The target is an RNA-binding protein from Bacillota, or possibly one domain of it. The site runs from its N-terminal strand through a loop to a helix and the loop beyond.

Target sequence: MIKLTSPYITLGQLLKLTDWIASGGEAKSAVKTLKILINGLPDDRRGRKIYPGDTVIIEDKTYSIGQ

Starting nanobody: EVQLVESGGGLVQPGGSLRLSCAASGRTFSNDTMAWYRQAPGKGRELVAGIVGNIAILYADSVKGRFTISRDNAKNTLYLQMNSLRPEDTAVYYCAANDRNWKRWGITRVESYQYWGQGTLVTVSS

Everything said here about binding, structures and outcomes alike, is computed rather than measured. Numbering is sequential along each chain, not by an antibody scheme, and all substitutions are in the binder.

At the start, the binder's CDR2 pairs backbone to backbone with target Met1, Lys3 and Thr5. Its CDR3 gathers around target Asp19, and both loops touch target Leu17. This design is the first running best, and each mutant is built on and compared with the running best of the moment.

Should Asn54Val + Arg104Lys + Ile107Tyr be avoided? Asn54 hydrogen-bonds through its backbone to target Thr5, Arg104 grazes target Ala22, and Ile107 contacts target Leu17 and Asp19.

Prediction: Yes, binding drops. Tyr107 adds packing against target Lys16, binder Tyr59 reaches target Lys3, and the old contacts persist, so the contacts do not explain the loss.

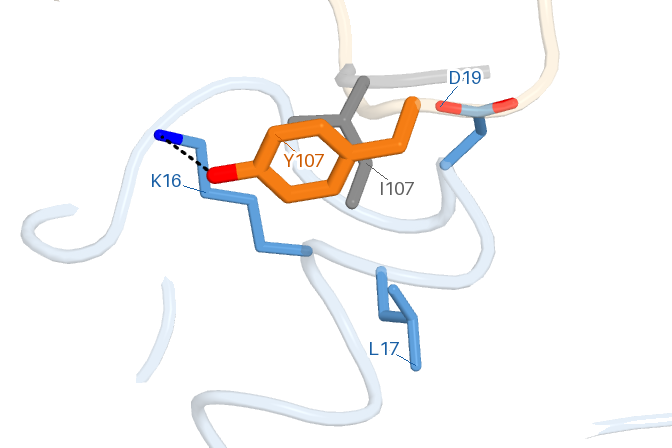
Ile107Tyr beside target Lys16, Leu17 and Asp19, with the old side chain gray, the new one orange and target residues blue. Throughout, dashed lines are the polar contacts of just the one model drawn; the text follows the consensus of the predictions, so the two can differ.

Does Ala56Asn + Lys103Phe + Gly106Lys hurt or help binding? The backbones of Ala56 and Gly106 bond to target Thr5 and Asp19 respectively, while Lys103 brushes target Ala22.

Prediction: It hurts badly. No reliable pose emerges. Larger side chains may not fit where alanine and glycine bring the backbone close to the target.

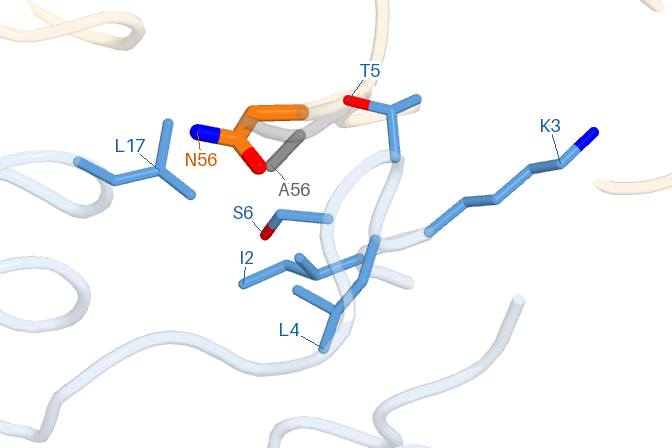
Ala56Asn, laid onto the earlier design's pose, near target Leu4, Thr5 and Leu17.

Good or bad for binding: Ile55Arg + Ile107Met + Thr108Asn? Ile55 bonds to target Thr5 and rests on target Ile9, Ile107 lies against target Leu17, and both Ile107 and Thr108 bond to target Asp19.

Prediction: Very bad. The binder's placement becomes uncertain. A charged arginine beside nonpolar target Ile9 is one possible cause.

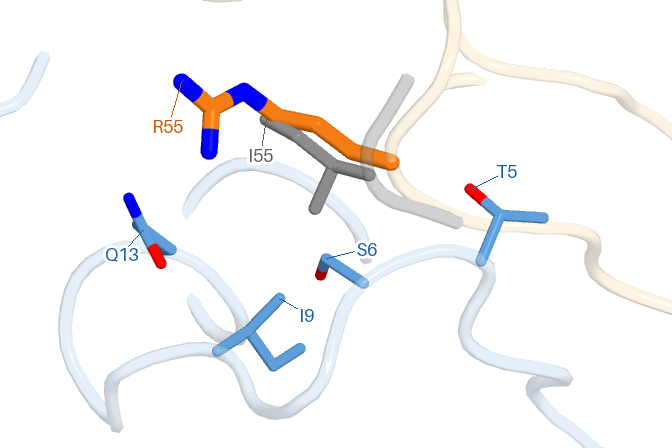
Ile55Arg with target Thr5, Ser6, Ile9 and Gln13.

Should Asn54Tyr + Ile55Val + Thr108Ile be avoided? Asn54 and Ile55 hold target Thr5 through their backbones, Ile55 covers target Ile9, and Thr108 bonds to target Asp19.

Prediction: Yes, binding weakens. There is no dependable pose to inspect, but isoleucine lacks the hydroxyl that Thr108 offers the aspartate, which may matter.

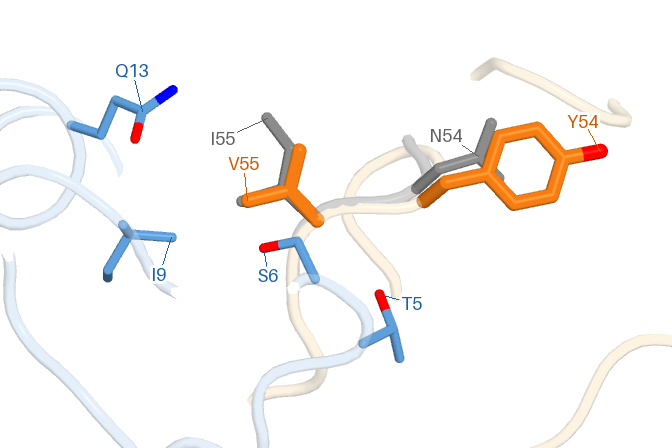
Ile55Val and Asn54Tyr near target Thr5, Ser6 and Ile9.

Does Trp105Arg + Gly106Ser + Ile107Met hurt or help? Trp105 has no lasting target contact, Gly106 and Ile107 make backbone bonds to target Asp19, and Ile107 also meets target Leu17.

Prediction: It hurts. The pose is too uncertain to assign contacts. Perhaps CDR3 needs a backbone bend that glycine adopts more easily than serine.

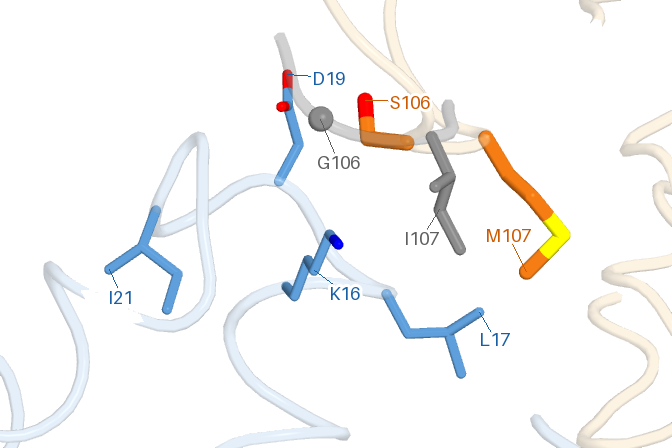
Gly106Ser and Ile107Met with target Lys16, Leu17 and Asp19.

Good or bad for binding: Val52Phe + Ile57Glu + Trp105Gly? Val52 touches target Leu17, Ile57 pairs with the backbone of target Lys3 and leans on target Thr5, and Trp105 has no steady partner.

Prediction: Good, and this mutant becomes the running best. Phe52 spans target Lys16 and Leu17, Glu57 keeps the old contacts, and Gly105 skims target Lys16 and Ala22. Binder Ile55 gains bonding to target Ser6, and binder Ala56 meets target Leu4. The aromatic ring plausibly covers the helix better, though no substitution can be credited alone.

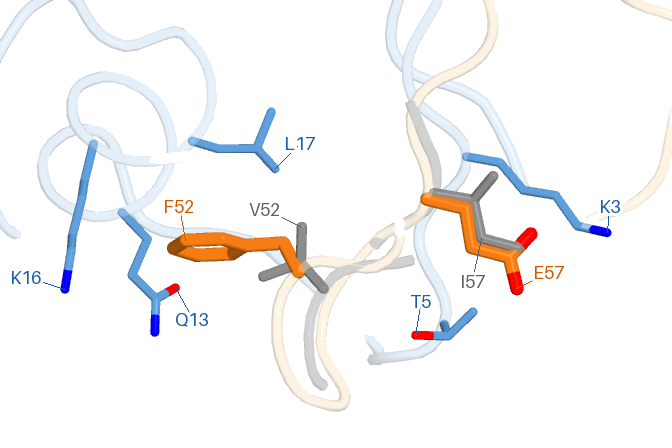
Ile57Glu and Val52Phe with target Lys3, Thr5, Lys16 and Leu17.

Should Ile55Tyr + Arg104Val + Thr108Lys be avoided? Ile55 contacts target Thr5, Ser6 and Ile9, Arg104 grazes target Ala22, and Thr108 bonds to target Thr18 and Asp19.

Prediction: Yes, binding drops sharply. Tyr55 reaches target Gln13 but loses Ser6, and Val104 has no steady contact. Lys108 gives up target Thr18 and the side-chain bond to Asp19, while binder Ile107 loses its backbone bond to target Leu17. The longer side chains may unseat both loops.

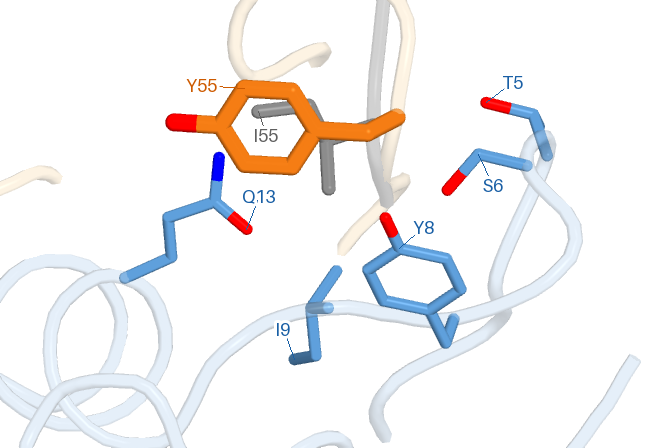
Ile55Tyr among target Thr5, Ser6, Ile9 and Gln13.

Does Ala56Gln + Leu58Lys + Thr108Asn hurt or help? Ala56 sits against target Leu4, Leu58 against target Ile2 and Leu17, and Thr108 bonds to target Thr18 and Asp19.

Prediction: It hurts greatly. No convincing pose is found. Glutamine and lysine would bring polar groups into a hydrophobic patch, a likely cost.

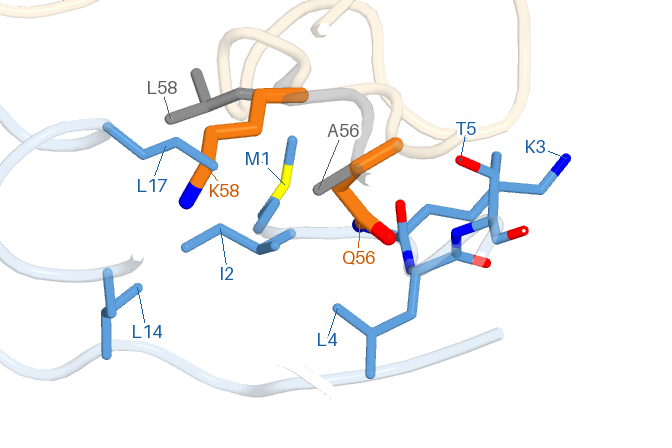
Ala56Gln and Leu58Lys, laid onto the earlier design's pose, near target Ile2, Leu4 and Leu17.

Good or bad for binding: Ile55Met + Ala56Gln + Arg109His? Ile55 and Ala56 bond to target Thr5 and touch target Ile9 and Leu4 respectively, while Arg109 holds target Asp19.

Prediction: Very bad. The complex has no trustworthy arrangement. Ala56Gln again accompanies a large loss, which suggests limited room there, although it is not tested alone.

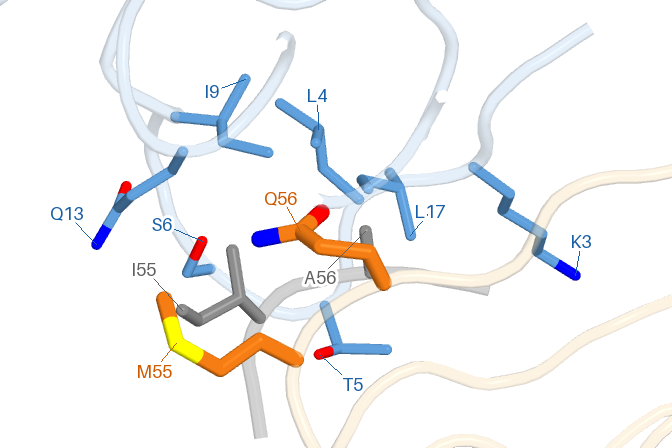
Ala56Gln and Ile55Met with target Leu4, Thr5 and Ile9.

Should Glu57Val + Leu58Met + Thr108Ser be avoided? Glu57 contacts target Lys3 and Thr5, Leu58 bridges target Ile2 and Leu17, and Thr108 engages target Thr18 and Asp19.

Prediction: Yes, binding falls. Val57 keeps its backbone bond but shifts its packing from target Thr5 to Lys3. Met58 retains only target Ile2, and Ser108 only target Asp19. Reduced contact with the helix may be responsible.

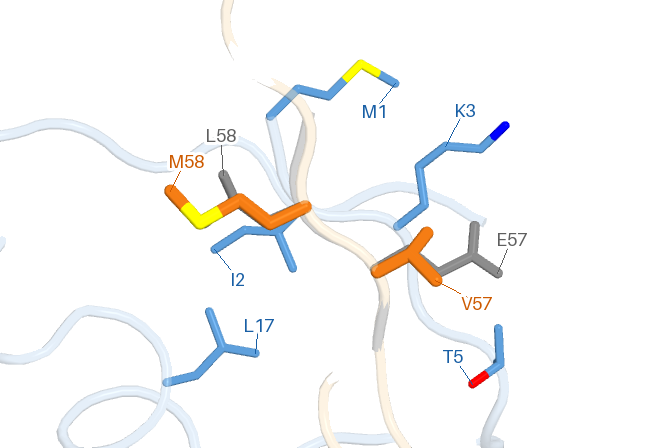
Glu57Val and Leu58Met with target Ile2, Lys3, Thr5 and Leu17.

Does Phe52Met + Gly106Glu + Ser112Glu hurt or help? Phe52 covers target Lys16 and Leu17, while Gly106 and Ser112 hydrogen-bond to target Asp19.

Prediction: It hurts severely. The binder cannot be placed with confidence. Two new carboxylates near target Asp19 could repel it, and losing the ring may add to the cost.

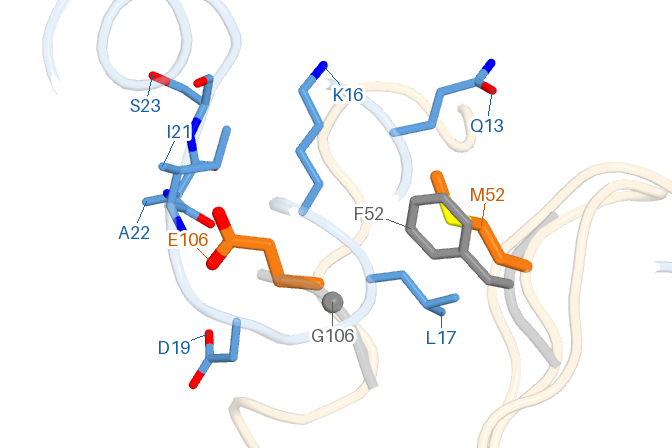
Gly106Glu and Phe52Met near target Lys16, Leu17 and Asp19.

Good or bad for binding: Leu58Phe + Arg104Tyr + Ile107Leu? Leu58 touches target Ile2 and Leu17, Arg104 only brushes target Ala22, and Ile107 contacts target Leu17 and Asp19.

Prediction: Good, so all three substitutions join the running best. Tyr104 settles against target Ala22, Leu107 preserves the old contacts, and Phe58 merely skims target Met1 and Ile2. A flat ring over the alanine's methyl group may supply the gain, but its effect is not isolated.

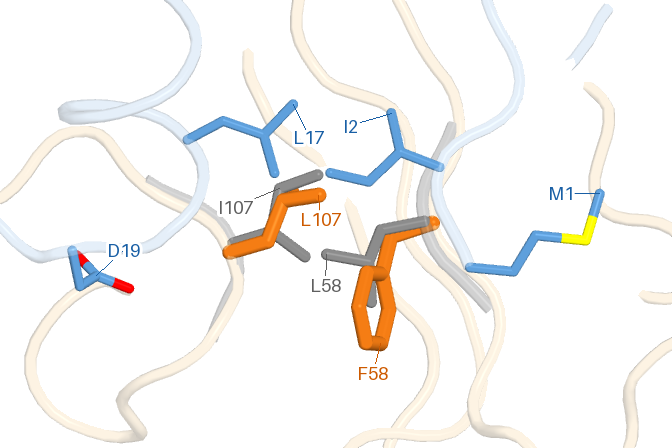
Ile107Leu and Leu58Phe with target Met1, Ile2, Leu17 and Asp19.

Should Asn98Arg + Trp102Arg + Thr108His + Val110Pro be avoided? Of the old residues, only Thr108 has steady contacts, with target Thr18 and Asp19.

Prediction: No, it boosts binding and becomes the running best. His108 lies against both target residues and still bonds to Asp19, Arg102 grazes target Lys16, and Arg98 and Pro110 make no lasting contact. Binder Phe58 now reaches target Leu17. Binder Lys103 and Gly105 gain backbone bonds to target Lys16 and Ala22 respectively, while the backbone of binder Arg109 releases target Asp19. Histidine can donate a hydrogen bond as threonine does, and proline may steady the loop.

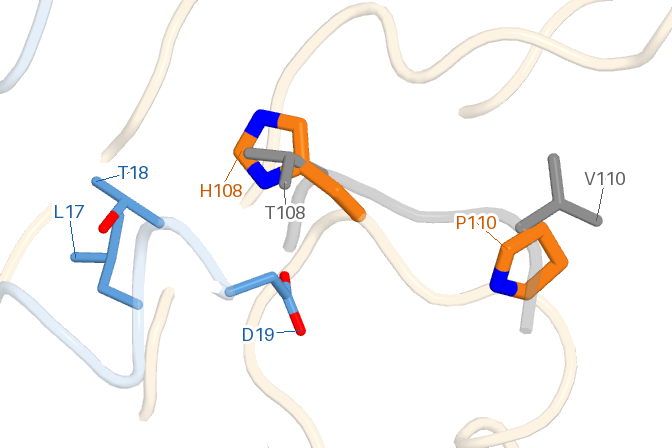
Thr108His and Val110Pro with target Leu17, Thr18 and Asp19.

Does Phe52Met + Glu57Met + Phe58Gln + Gly105Asp hurt or help? Both phenylalanines touch target Leu17, while Glu57 and Gly105 pair with the backbones of target Lys3 and Ala22 respectively.

Prediction: It hurts a great deal. No clear pose remains. Stripping both rings from target Leu17 probably weakens hydrophobic packing, and aspartate may distort CDR3.

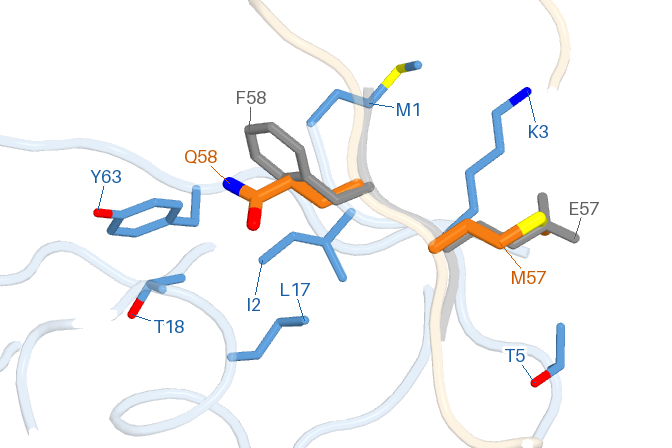
Glu57Met and Phe58Gln near target Ile2, Lys3, Thr5 and Leu17.

Good or bad for binding: Ile55Val + Tyr59Met + Arg102Glu + Gly105Arg? Ile55 rests on target Ile9 and Gln13, and Tyr59 on target Met1 and Lys3. Arg102 brushes target Lys16, and Gly105 bonds to target Ala22.

Prediction: Very bad. The binding geometry is unresolved. Smaller CDR2 side chains may lose packing, while arginine may crowd the close approach of Gly105.

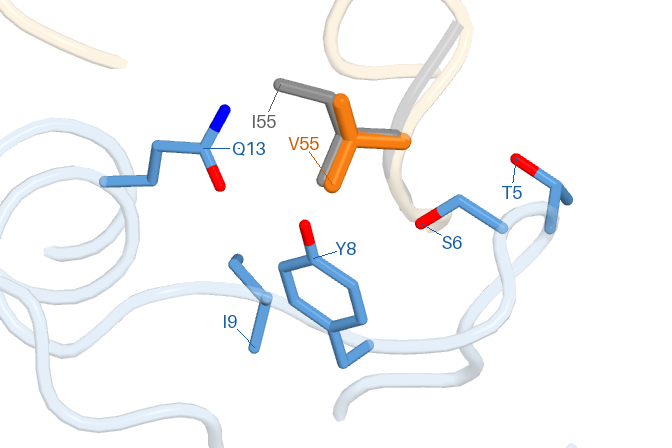
Ile55Val with target Thr5, Ser6, Ile9 and Gln13.

Should Arg102Glu + Gly105Leu + Gly106Lys be avoided? Arg102 skims target Lys16, Gly105 bonds to target Ala22, and Gly106 to target Lys16 and Asp19.

Prediction: Yes, binding drops steeply. Glu102 has no steady contact, Leu105 only grazes target Ala22, and Lys106 trades its backbone bonds for side-chain contacts with target Asp19 and Ala22. Binder Lys103 and Leu107 lose bonds to the target helix, and binder His108 gains one to target Leu17 but leaves Thr18. The glycines probably let the loop lie close enough for backbone bonding.

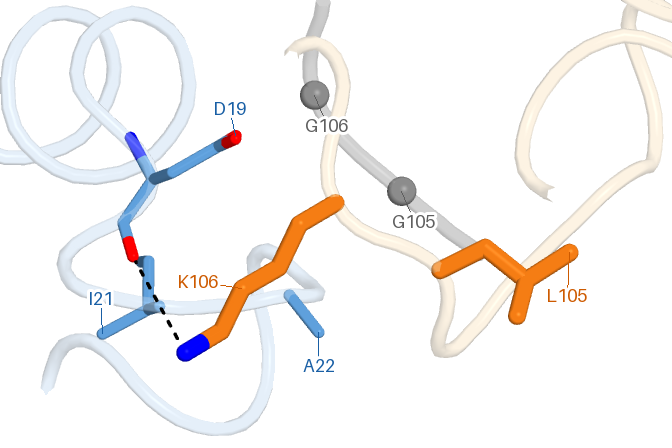
Gly106Lys and Gly105Leu, with the old binder laid onto the new pose, near target Asp19, Ile21 and Ala22.

The best design overall carries Val52Phe + Ile57Glu + Leu58Phe + Asn98Arg + Trp102Arg + Arg104Tyr + Trp105Gly + Ile107Leu + Thr108His + Val110Pro. It is predicted to bind far better than the start, with a confidently modelled interface.

Final sequence: EVQLVESGGGLVQPGGSLRLSCAASGRTFSNDTMAWYRQAPGKGRELVAGIFGNIAEFYADSVKGRFTISRDNAKNTLYLQMNSLRPEDTAVYYCAARDRNRKYGGLHRPESYQYWGQGTLVTVSS

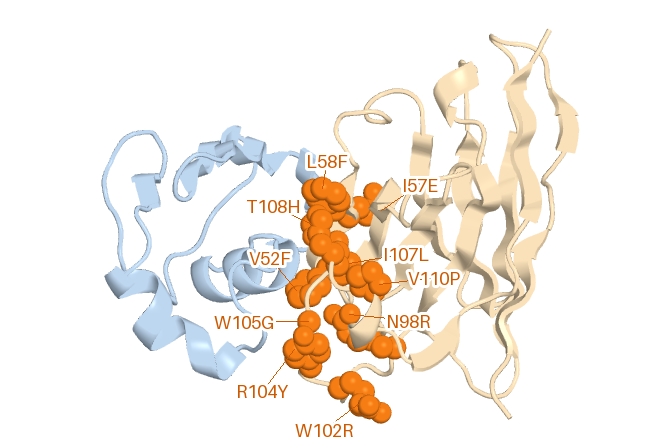
The final complex, with the target pale blue, the binder pale orange and side chains that differ from the start as orange spheres.

The predictions favor a binder that lays its backbone against this target in two places. In CDR2, positions 54 to 59 follow the target's first strand and loop, with isoleucine at 55 against target Ile9, a small alanine at 56 against target Leu4, and tyrosine at 59 over target Met1 and Lys3. Phenylalanines at 52 and 58 cover target Leu17.

In CDR3, they favor tyrosine at 104 against target Ala22, glycines at 105 and 106, and a branched aliphatic residue at 107. Position 108 suits a side chain that both bonds to target Asp19 and touches target Thr18, while arginine at 109 forms a salt bridge with that aspartate. They disfavor bulk at 56 and 106, polar residues at 58, replacing Ile55, and added negative charge near target Asp19. Because every mutant combines substitutions, each single-position preference remains an inference.